Side-chain replacements in a nanobody against CbpM

The target was the chaperone modulatory protein CbpM from Gammaproteobacteria.

Target sequence: MTEHYFKLSLTDICVAVRLPEAVFVELVQHDIVRPLGAEPAQWVFDTSMLAIAQRAARLHRDLELDWAAVAIVEKLIEQREQLQSENQLLRQQLDRFLDESRNF

Starting nanobody, numbered sequentially along the chain: QVQLQESGGGLVQAGGSLRLSCAASGNISGIVDMGWYRQAPGKEREFVAAISLSGIIEYADSVKGRFTISRDNAKNTVYLQMNSLKPEDTAVYYCASIINGYWGQGTQVTVSS

This is the structural model for those sequences.
Amino acid sequence: MTEHYFKLSLTDICVAVRLPEAVFVELVQHDIVRPLGAEPAQWVFDTSMLAIAQRAARLHRDLELDWAAVAIVEKLIEQREQLQSENQLLRQQLDRFLDESRNF
Amino acid sequence: QVQLQESGGGLVQAGGSLRLSCAASGNISGIVDMGWYRQAPGKEREFVAAISLSGIIEYADSVKGRFTISRDNAKNTVYLQMNSLKPEDTAVYYCASIINGYWGQGTQVTVSS
């Protein structure tokens, strides 16, 4: 897989997600995405933020959640993913320990 | 639903120039990232240059100062002007929108020493 991320302006990411800029600003205000830059005209987004925004838009549309609720769901998804990653690392460490004890 | 068509490849001597074109057609609404990637024989495909719909440009370090990407919004076409070409630029060049997973068929660029 080619590893690369693009830099997108507010205008670019709104076209990609199919949201008006005023609505997309609400996603930023609710901390669903956190662009670089002090003001909307200077904001820069990457592809990971695009993916989050697309999922947030689906949650808002399909589950009729307001943006505050979407923000909570997005944080829970992020936390679950982090816990899954930590679980995988701990299992790897346990496997290495068990392999070393067998060699004893 | 999106078709990307590259053109402009060919054989050129080191130090020469080529201009690649990529025309997008079909349902291009929502396409915000157009760029060029290349793959030399036996190597992984690598990023060359990209331009966003609003005009944000990125280049790979290996081509900065030699390659220029631009777009013509009226024609839905992205261009890659390649100057001061080196043999190590030899590759198949692909036009792509990575965010949406669209790729062209590729155009061969061969730079002879």
């Amino acid at each position: 897989m080619t590893e690369h991320y693009f830099k997108l302006s507010l205008t670019d990411i709104c076209v990609a997600v199919r949201l008006p800029e005023a609505v997309f600003v609400e996603l930023v205000q609710h901390d669903i995405v956190r662009p670089l830059g002090a003001e909307p005209a200077q904001w820069v987004f990457d592809t990971s933020m695009l993916a989050i925004a697309q999922r947030a838009a689906r949650l808002h549309r399909d589950l009729e959640l307001d943006w505050a609720a979407v923000a909570i769901v997005e944080k829970l998804i992020e936390q679950r993913e982090q816990l899954q990653s930590e679980n995988q690392l701990l299992r790897q460490q346990l496997d290495r320990f068990l392999d070393e004890s067998r060699n004893f | 639903q999106v078709q990307l068509q590259e053109s402009g490849g060919g054989l050129v001597q080191a130090g020469g120039s080529l201009r690649l074109s990529c025309a997008a057609s079909g349902n291009i609404s929502g396409i915000v990232d157009m760029g060029w990637y290349r793959q030399a024989p036996g190597k992984e495909r690598e990023f060359v240059a990209a331009i966003s719909l609003s005009g944000i440009i990125e280049y790979a370090d290996s081509v900065k100062g030699r390659f220029t990407i631009s777009r013509d919004n009226a024609k839905n076409t992205v261009y890659l002007q390649m100057n001061s070409l080196k043999p190590e630029d030899t590759a198949v060049y692909y036009c792509a929108s990575i965010i949406n997973g669209y790729w062209g068929q590729g155009t061969q660029v061969t730079v002879s020493s």

All structures and binding effects here were computed, and none were measured.

The first variant was Gly30→Phe/Val32→Gly/Ile99→Pro. In CDR1, Gly30 only grazed the target, while Val32 packed against target Asp12, Val15 and Ala16. In CDR3, Ile99 rested on target Phe6, Leu8 and Leu50. Judged against the parent (the best design so far), this set conferred greatly diminished predicted binding. No reliable pose emerged, possibly because two hydrophobic contacts were cut back at once.

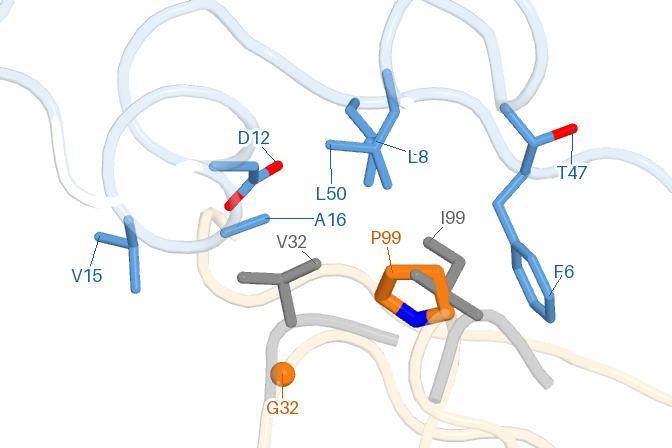
Ile99→Pro and Val32→Gly overlaid on the parent's pose, with old side chains gray, new ones orange and target residues, including Phe6, Val15 and Leu50, blue. Each close-up shows one of several predicted models, with close polar atoms joined by dashes; only those that persist from model to model count as bonds in the text.

Next came Gly30→Asp/Ser54→Pro/Ile98→Ala. Besides the glancing Gly30, this replaced CDR2's Ser54, which hydrogen-bonded to target Ser9 and Asp12, and CDR3's Ile98, which lay against target Phe6. Modeling suggested that the binder lost much of its affinity, and its placement became uncertain. Proline has neither a hydroxyl nor a backbone NH to donate, and alanine offers little packing surface, so either could have contributed.

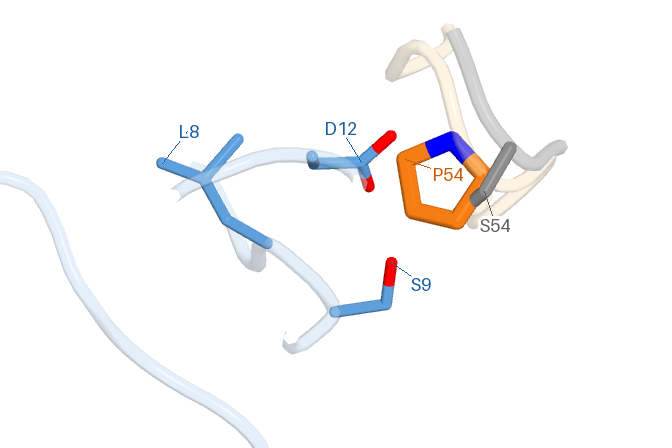
Ser54→Pro on the parent's pose, near target Ser9 and Asp12.

Asp33→Glu/Ile56→Gly changed a CDR1 residue touching target Phe6 and a CDR2 residue lying along target Lys7, Leu8 and Ser9. For this variant, we'd expect binding to be far weaker than the parent's. It had no dependable pose. Glycine probably left that stretch of target uncovered, while glutamate kept a charge beside an aromatic ring.

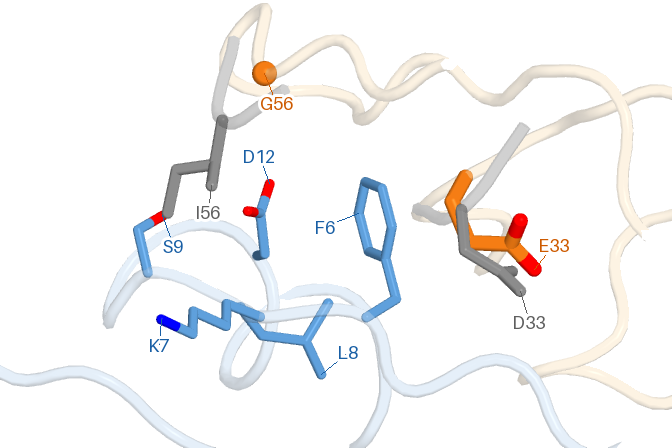
Ile56→Gly and Asp33→Glu with target Phe6, Lys7, Leu8 and Ser9.

Ser52→Asn/Ser54→Tyr replaced both CDR2 serines that hydrogen-bonded to target Asp12. For this binder, the pair was predicted to hinder binding severely, leaving no clear docking position. Both new side chains can donate hydrogen bonds, but they may have been too long to do so where the serines sat.

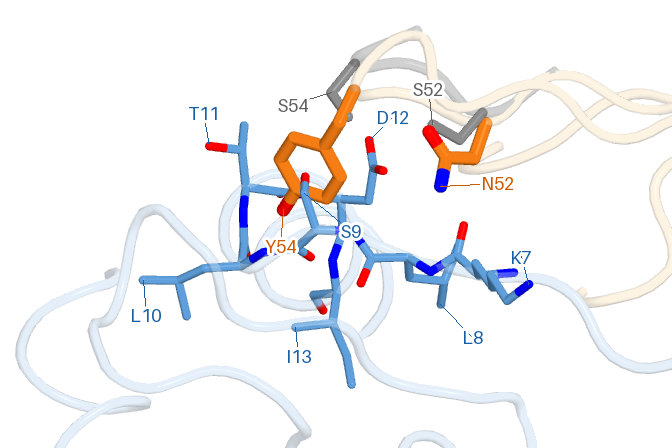
Ser52→Asn and Ser54→Tyr on the parent's pose, around target Ser9 and Asp12.

Ser54→Lys/Glu58→Tyr altered the same Ser54 along with CDR2's Glu58, which formed a salt bridge with target Lys7. Relative to the parent, it conferred sharply diminished predicted binding, with no trustworthy pose. Lysine might seem a natural partner for target Asp12, but a long, flexible chain probably could not reproduce serine's close hydrogen bonds. The tyrosine's share was unclear.

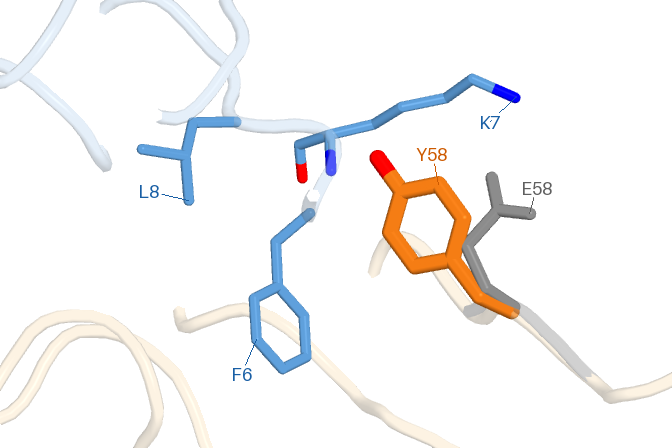
Glu58→Tyr on the parent's pose, beside target Lys7.

Ser54→Phe/Glu58→Tyr put rings at those two polar positions, the partners of target Ser9, Asp12 and Lys7. Modeling again suggested a large loss of affinity and could not place the binder. Phenylalanine has no hydroxyl to offer target Asp12, though the tyrosine shared with the previous variant could also have been responsible.

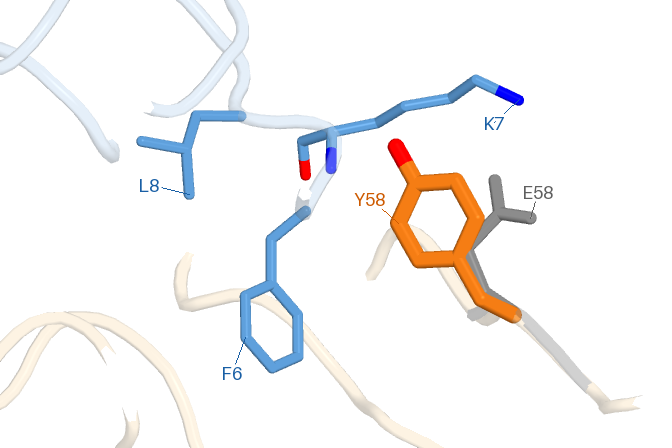
Glu58→Tyr superimposed on the parent's pose, with target Phe6, Lys7 and Leu8.

Asp33→Lys/Ile56→Pro reversed the charge next to target Phe6 and changed the residue covering target Lys7 through Ser9. We'd expect far weaker binding than the parent's, and the pose was unresolved. Lysine still presented a charge to a nonpolar surface, and proline may have distorted CDR2.

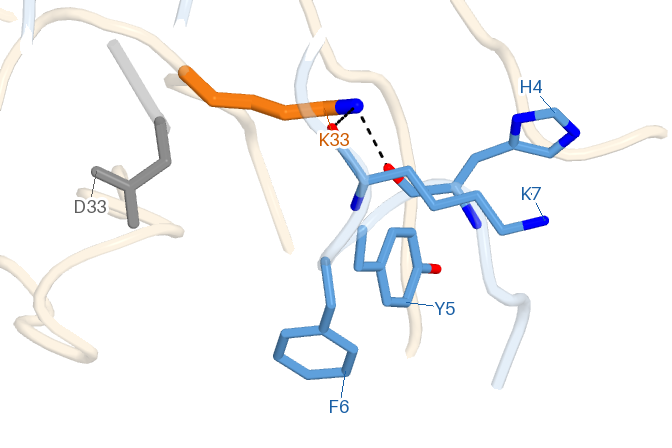
Asp33→Lys near target His4, Tyr5 and Phe6.

Gly30→Val/Val32→Arg/Asp33→Ile reworked CDR1, where Gly30 and Val32 faced target Val15 and Ala16 and Asp33 met target Phe6. The combination was predicted to hinder binding badly, and no credible complex formed. Arginine was plausibly too large for valine's place against the target helix, which could have masked any benefit from a hydrophobic residue at 33.

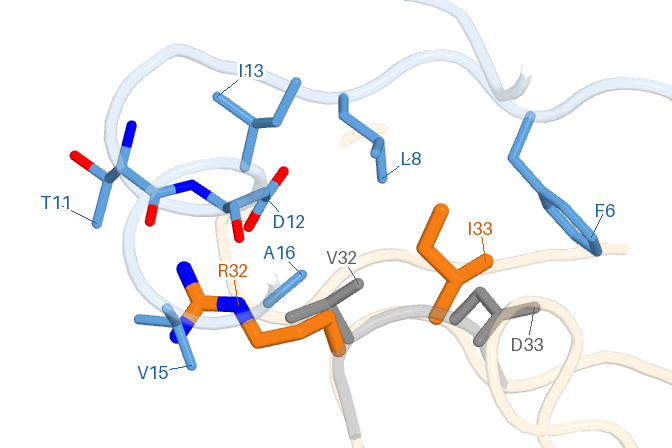
Val32→Arg and Asp33→Ile on the parent's pose, with target Phe6, Asp12, Val15 and Ala16.

Ser54→Phe/Ile99→Val changed a hydrogen-bonding partner of target Ser9 and Asp12 and shortened the side chain on target Phe6, Leu8 and Leu50. Against the parent, it conferred much poorer modeled binding, without a settled pose. Since valine removes only one carbon, the lost serine was the likelier cause.

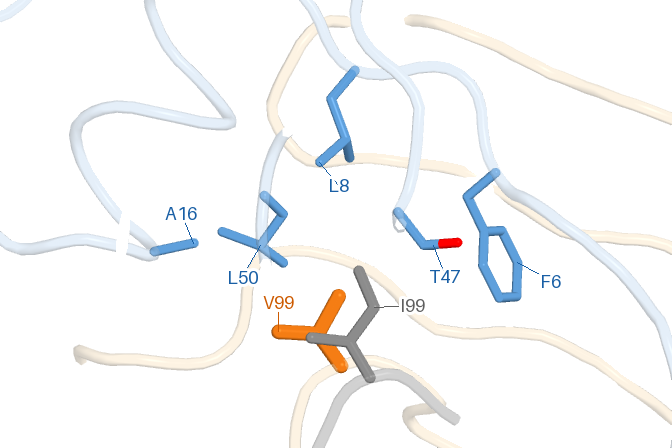
Ile99→Val on the parent's pose, near target Phe6, Leu8 and Leu50.

With Ser52→Gly/Ile98→Phe, the old residues were a hydrogen-bond donor to target Asp12 and a packing partner of target Phe6. Modeling suggested a steep drop in affinity and gave no firm pose. Glycine could not supply the hydroxyl, and a second ring may have crowded target Phe6 instead of stacking on it.

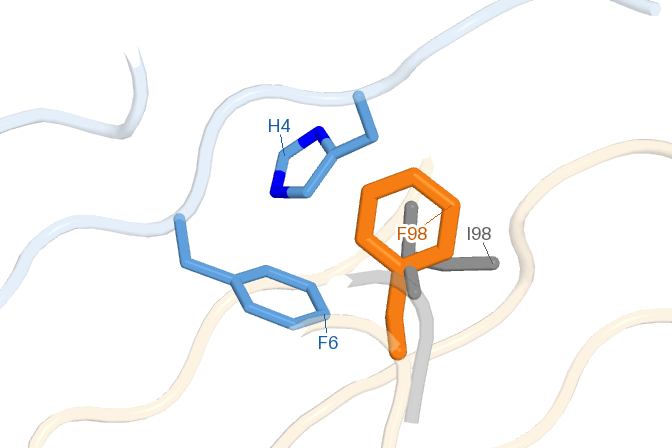
Ile98→Phe beside target His4 and Phe6.

Gly30→Arg/Asp33→Ile/Ser52→Arg replaced the lightly touching Gly30, the Asp33 on target Phe6 and the Ser52 bonded to target Asp12. Expected binding was far below the parent's, with no convincing placement. Arginine at 52 probably did not fit despite its complementary charge, so the isoleucine's own effect again stayed hidden.

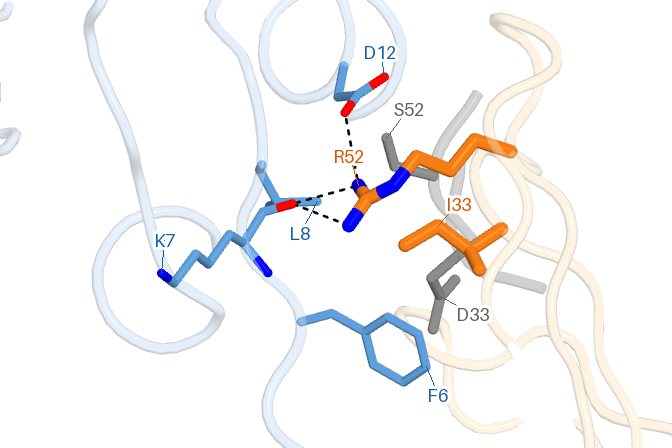
Ser52→Arg and Asp33→Ile with target Phe6, Leu8 and Asp12.

Ser54→Asp/Glu58→Lys changed the partners of target Ser9 and Asp12 and of target Lys7. The pair was predicted to hinder binding strongly, and the binder found no consistent pose. Repulsion was a reasonable explanation, since it put an acid by target Asp12 and a base by target Lys7. The starting design remained the parent.

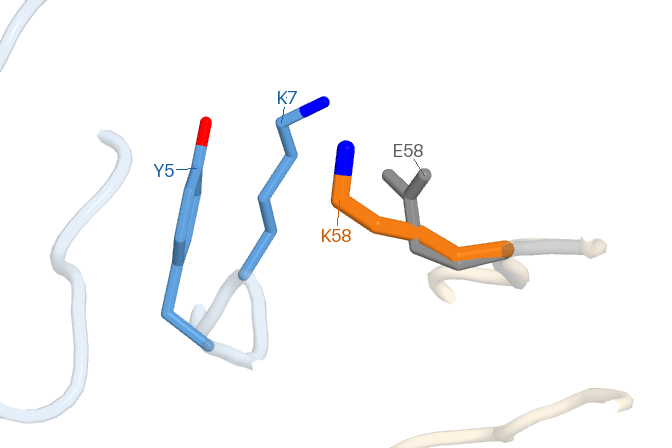
Glu58→Lys on the parent's pose, near target Tyr5 and Lys7.

Asp33→Leu/Glu58→Asp replaced the acid against target Phe6 and shortened the one paired with target Lys7. Judged against the parent, it conferred improved predicted binding. Leu33 packed on target Phe6, and Asp58 gave up the salt bridge for a hydrogen bond to target His4. Target Phe6 also gained a contact with the binder's framework Phe47 and lost the one with Ile99. Surrounding that ring with leucine instead of a charge probably helped, though neither replacement was tested alone. Both were carried forward.

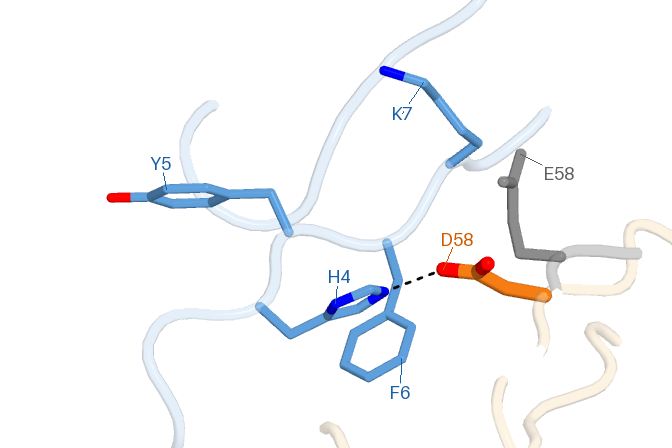
Glu58→Asp with target His4, Phe6 and Lys7.

Leu53→Val/Ile98→Arg changed the CDR2 residue on target Val15 and the CDR3 residue on target Phe6. Modeling suggested that the binder lost a great deal of affinity. Val53 packed on target Asp12 instead, and Arg98 formed a salt bridge with target Glu3. The binder's Ser29 also hydrogen-bonded to target Arg18, and its Ser54 touched target Thr11. These additions apparently could not repay the two lost hydrophobic contacts, and the parent was kept.

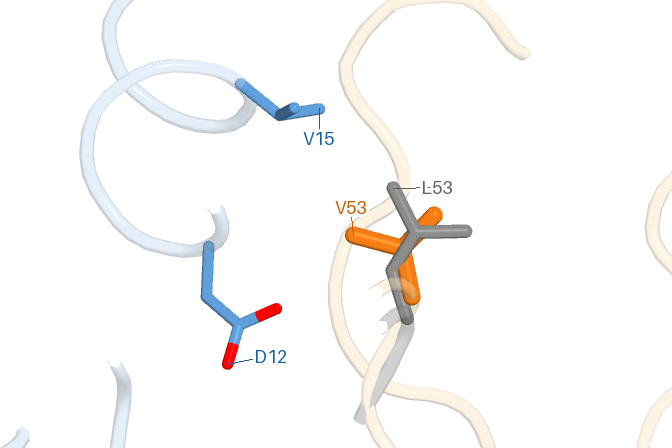
Leu53→Val near target Asp12 and Val15.

Leu53→Trp/Ile57→Thr enlarged the residue on target Val15 and changed a CDR2 position with no lasting target contact. For this variant, we'd expect stronger binding than the parent's. Trp53 kept the Val15 contact and added a backbone hydrogen bond to target Asp12, while in CDR1, Ile28 settled on target Val15 and Ser29 on target Ala16. Thr57 still made no steady contact, so the broad indole was the likelier contributor. This became the parent.

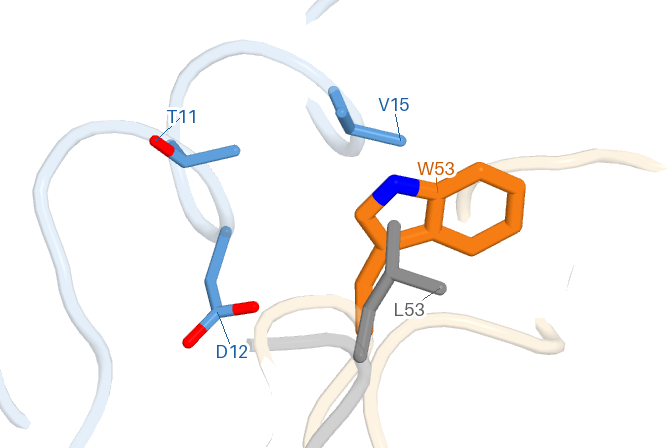
Leu53→Trp with target Thr11, Asp12 and Val15.

Ser29→Ile/Ile99→Phe/Asn100→Asp replaced the serine on target Ala16, the isoleucine on target Leu50 and a CDR3 residue with no regular contact. The set was predicted to help binding. Ile29 reached target Ala16, Leu50 and Gln54, Phe99 covered target Leu50 and Ala51, and the binder's Ile28 now also touched target Ala16. The larger nonpolar side chains seemed to fill more of the surface across the two target helices, while contacts suggested no role for Asp100. All three were carried forward.

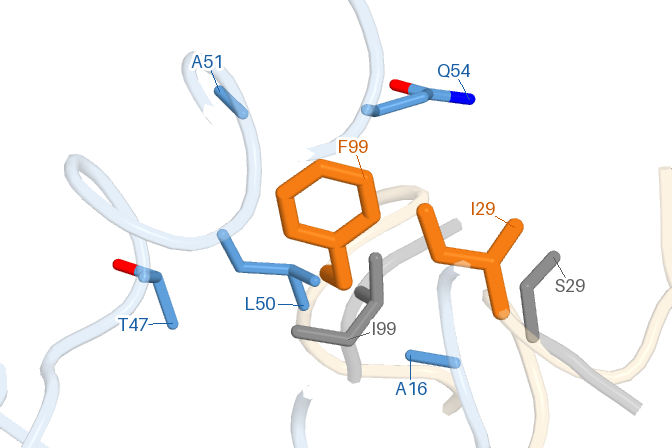
Ile99→Phe and Ser29→Ile with target Ala16, Leu50, Ala51 and Gln54.

Val32→Glu/Asp58→Leu changed the valine on target Asp12, Val15 and Ala16 and the aspartate hydrogen-bonded to target His4. Compared with the parent, it conferred greatly diminished predicted binding, and the pose became unreliable. Glutamate would have placed a charge on nonpolar surface beside another acid, and leucine could not keep the hydrogen bond.

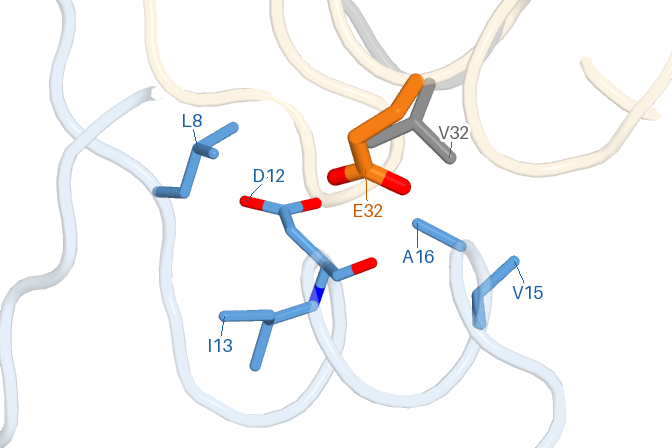
Val32→Glu on the parent's pose, near target Asp12, Val15 and Ala16.

The best design overall therefore carried Ser29→Ile/Asp33→Leu/Leu53→Trp/Ile57→Thr/Glu58→Asp/Ile99→Phe/Asn100→Asp. It had a confidently modeled interface and was predicted to bind far better than the start.

Final sequence: QVQLQESGGGLVQAGGSLRLSCAASGNIIGIVLMGWYRQAPGKEREFVAAISWSGITDYADSVKGRFTISRDNAKNTVYLQMNSLKPEDTAVYYCASIFDGYWGQGTQVTVSS

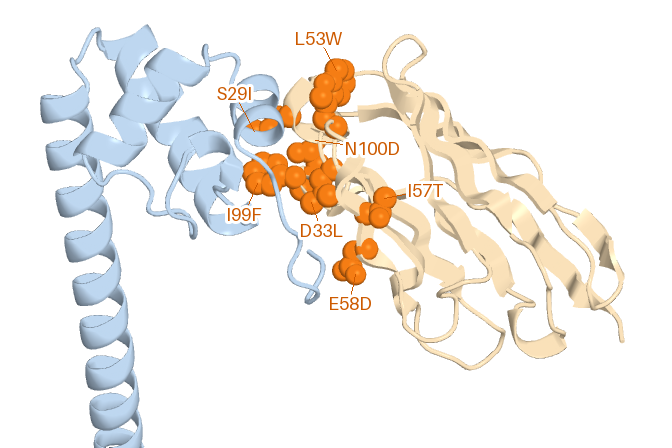
The whole final complex, with the target pale blue, the binder pale orange and side chains that differ from the start shown as orange spheres.

Against CbpM, the predictions favored broad hydrophobic coverage around a few short polar contacts. Target Phe6 was best surrounded by nonpolar side chains, here the binder's Leu33, Phe47, Ala50 and Ile98, with Ile56 along target Lys7 to Ser9. The helical surface at target Val15, Ala16, Leu50 and Ala51 suited aliphatic residues at binder positions 28, 29 and 32 and large aromatics at 53 and 99. Target Asp12 appeared to want the small hydroxyls of Ser52 and Ser54, supported by backbone hydrogen bonds. At binder position 58, a short acid reaching target His4 served well, and the salt bridge to target Lys7 was dispensable.

The predictions argued against replacing either serine, putting a charge or glycine at 32, removing the side chain at 56, introducing proline at contact positions, or trading hydrophobic packing for a peripheral salt bridge. Every variant combined several replacements, so these preferences are inferences about each position, firmest where they recurred, as at Ser52, Ser54 and Val32.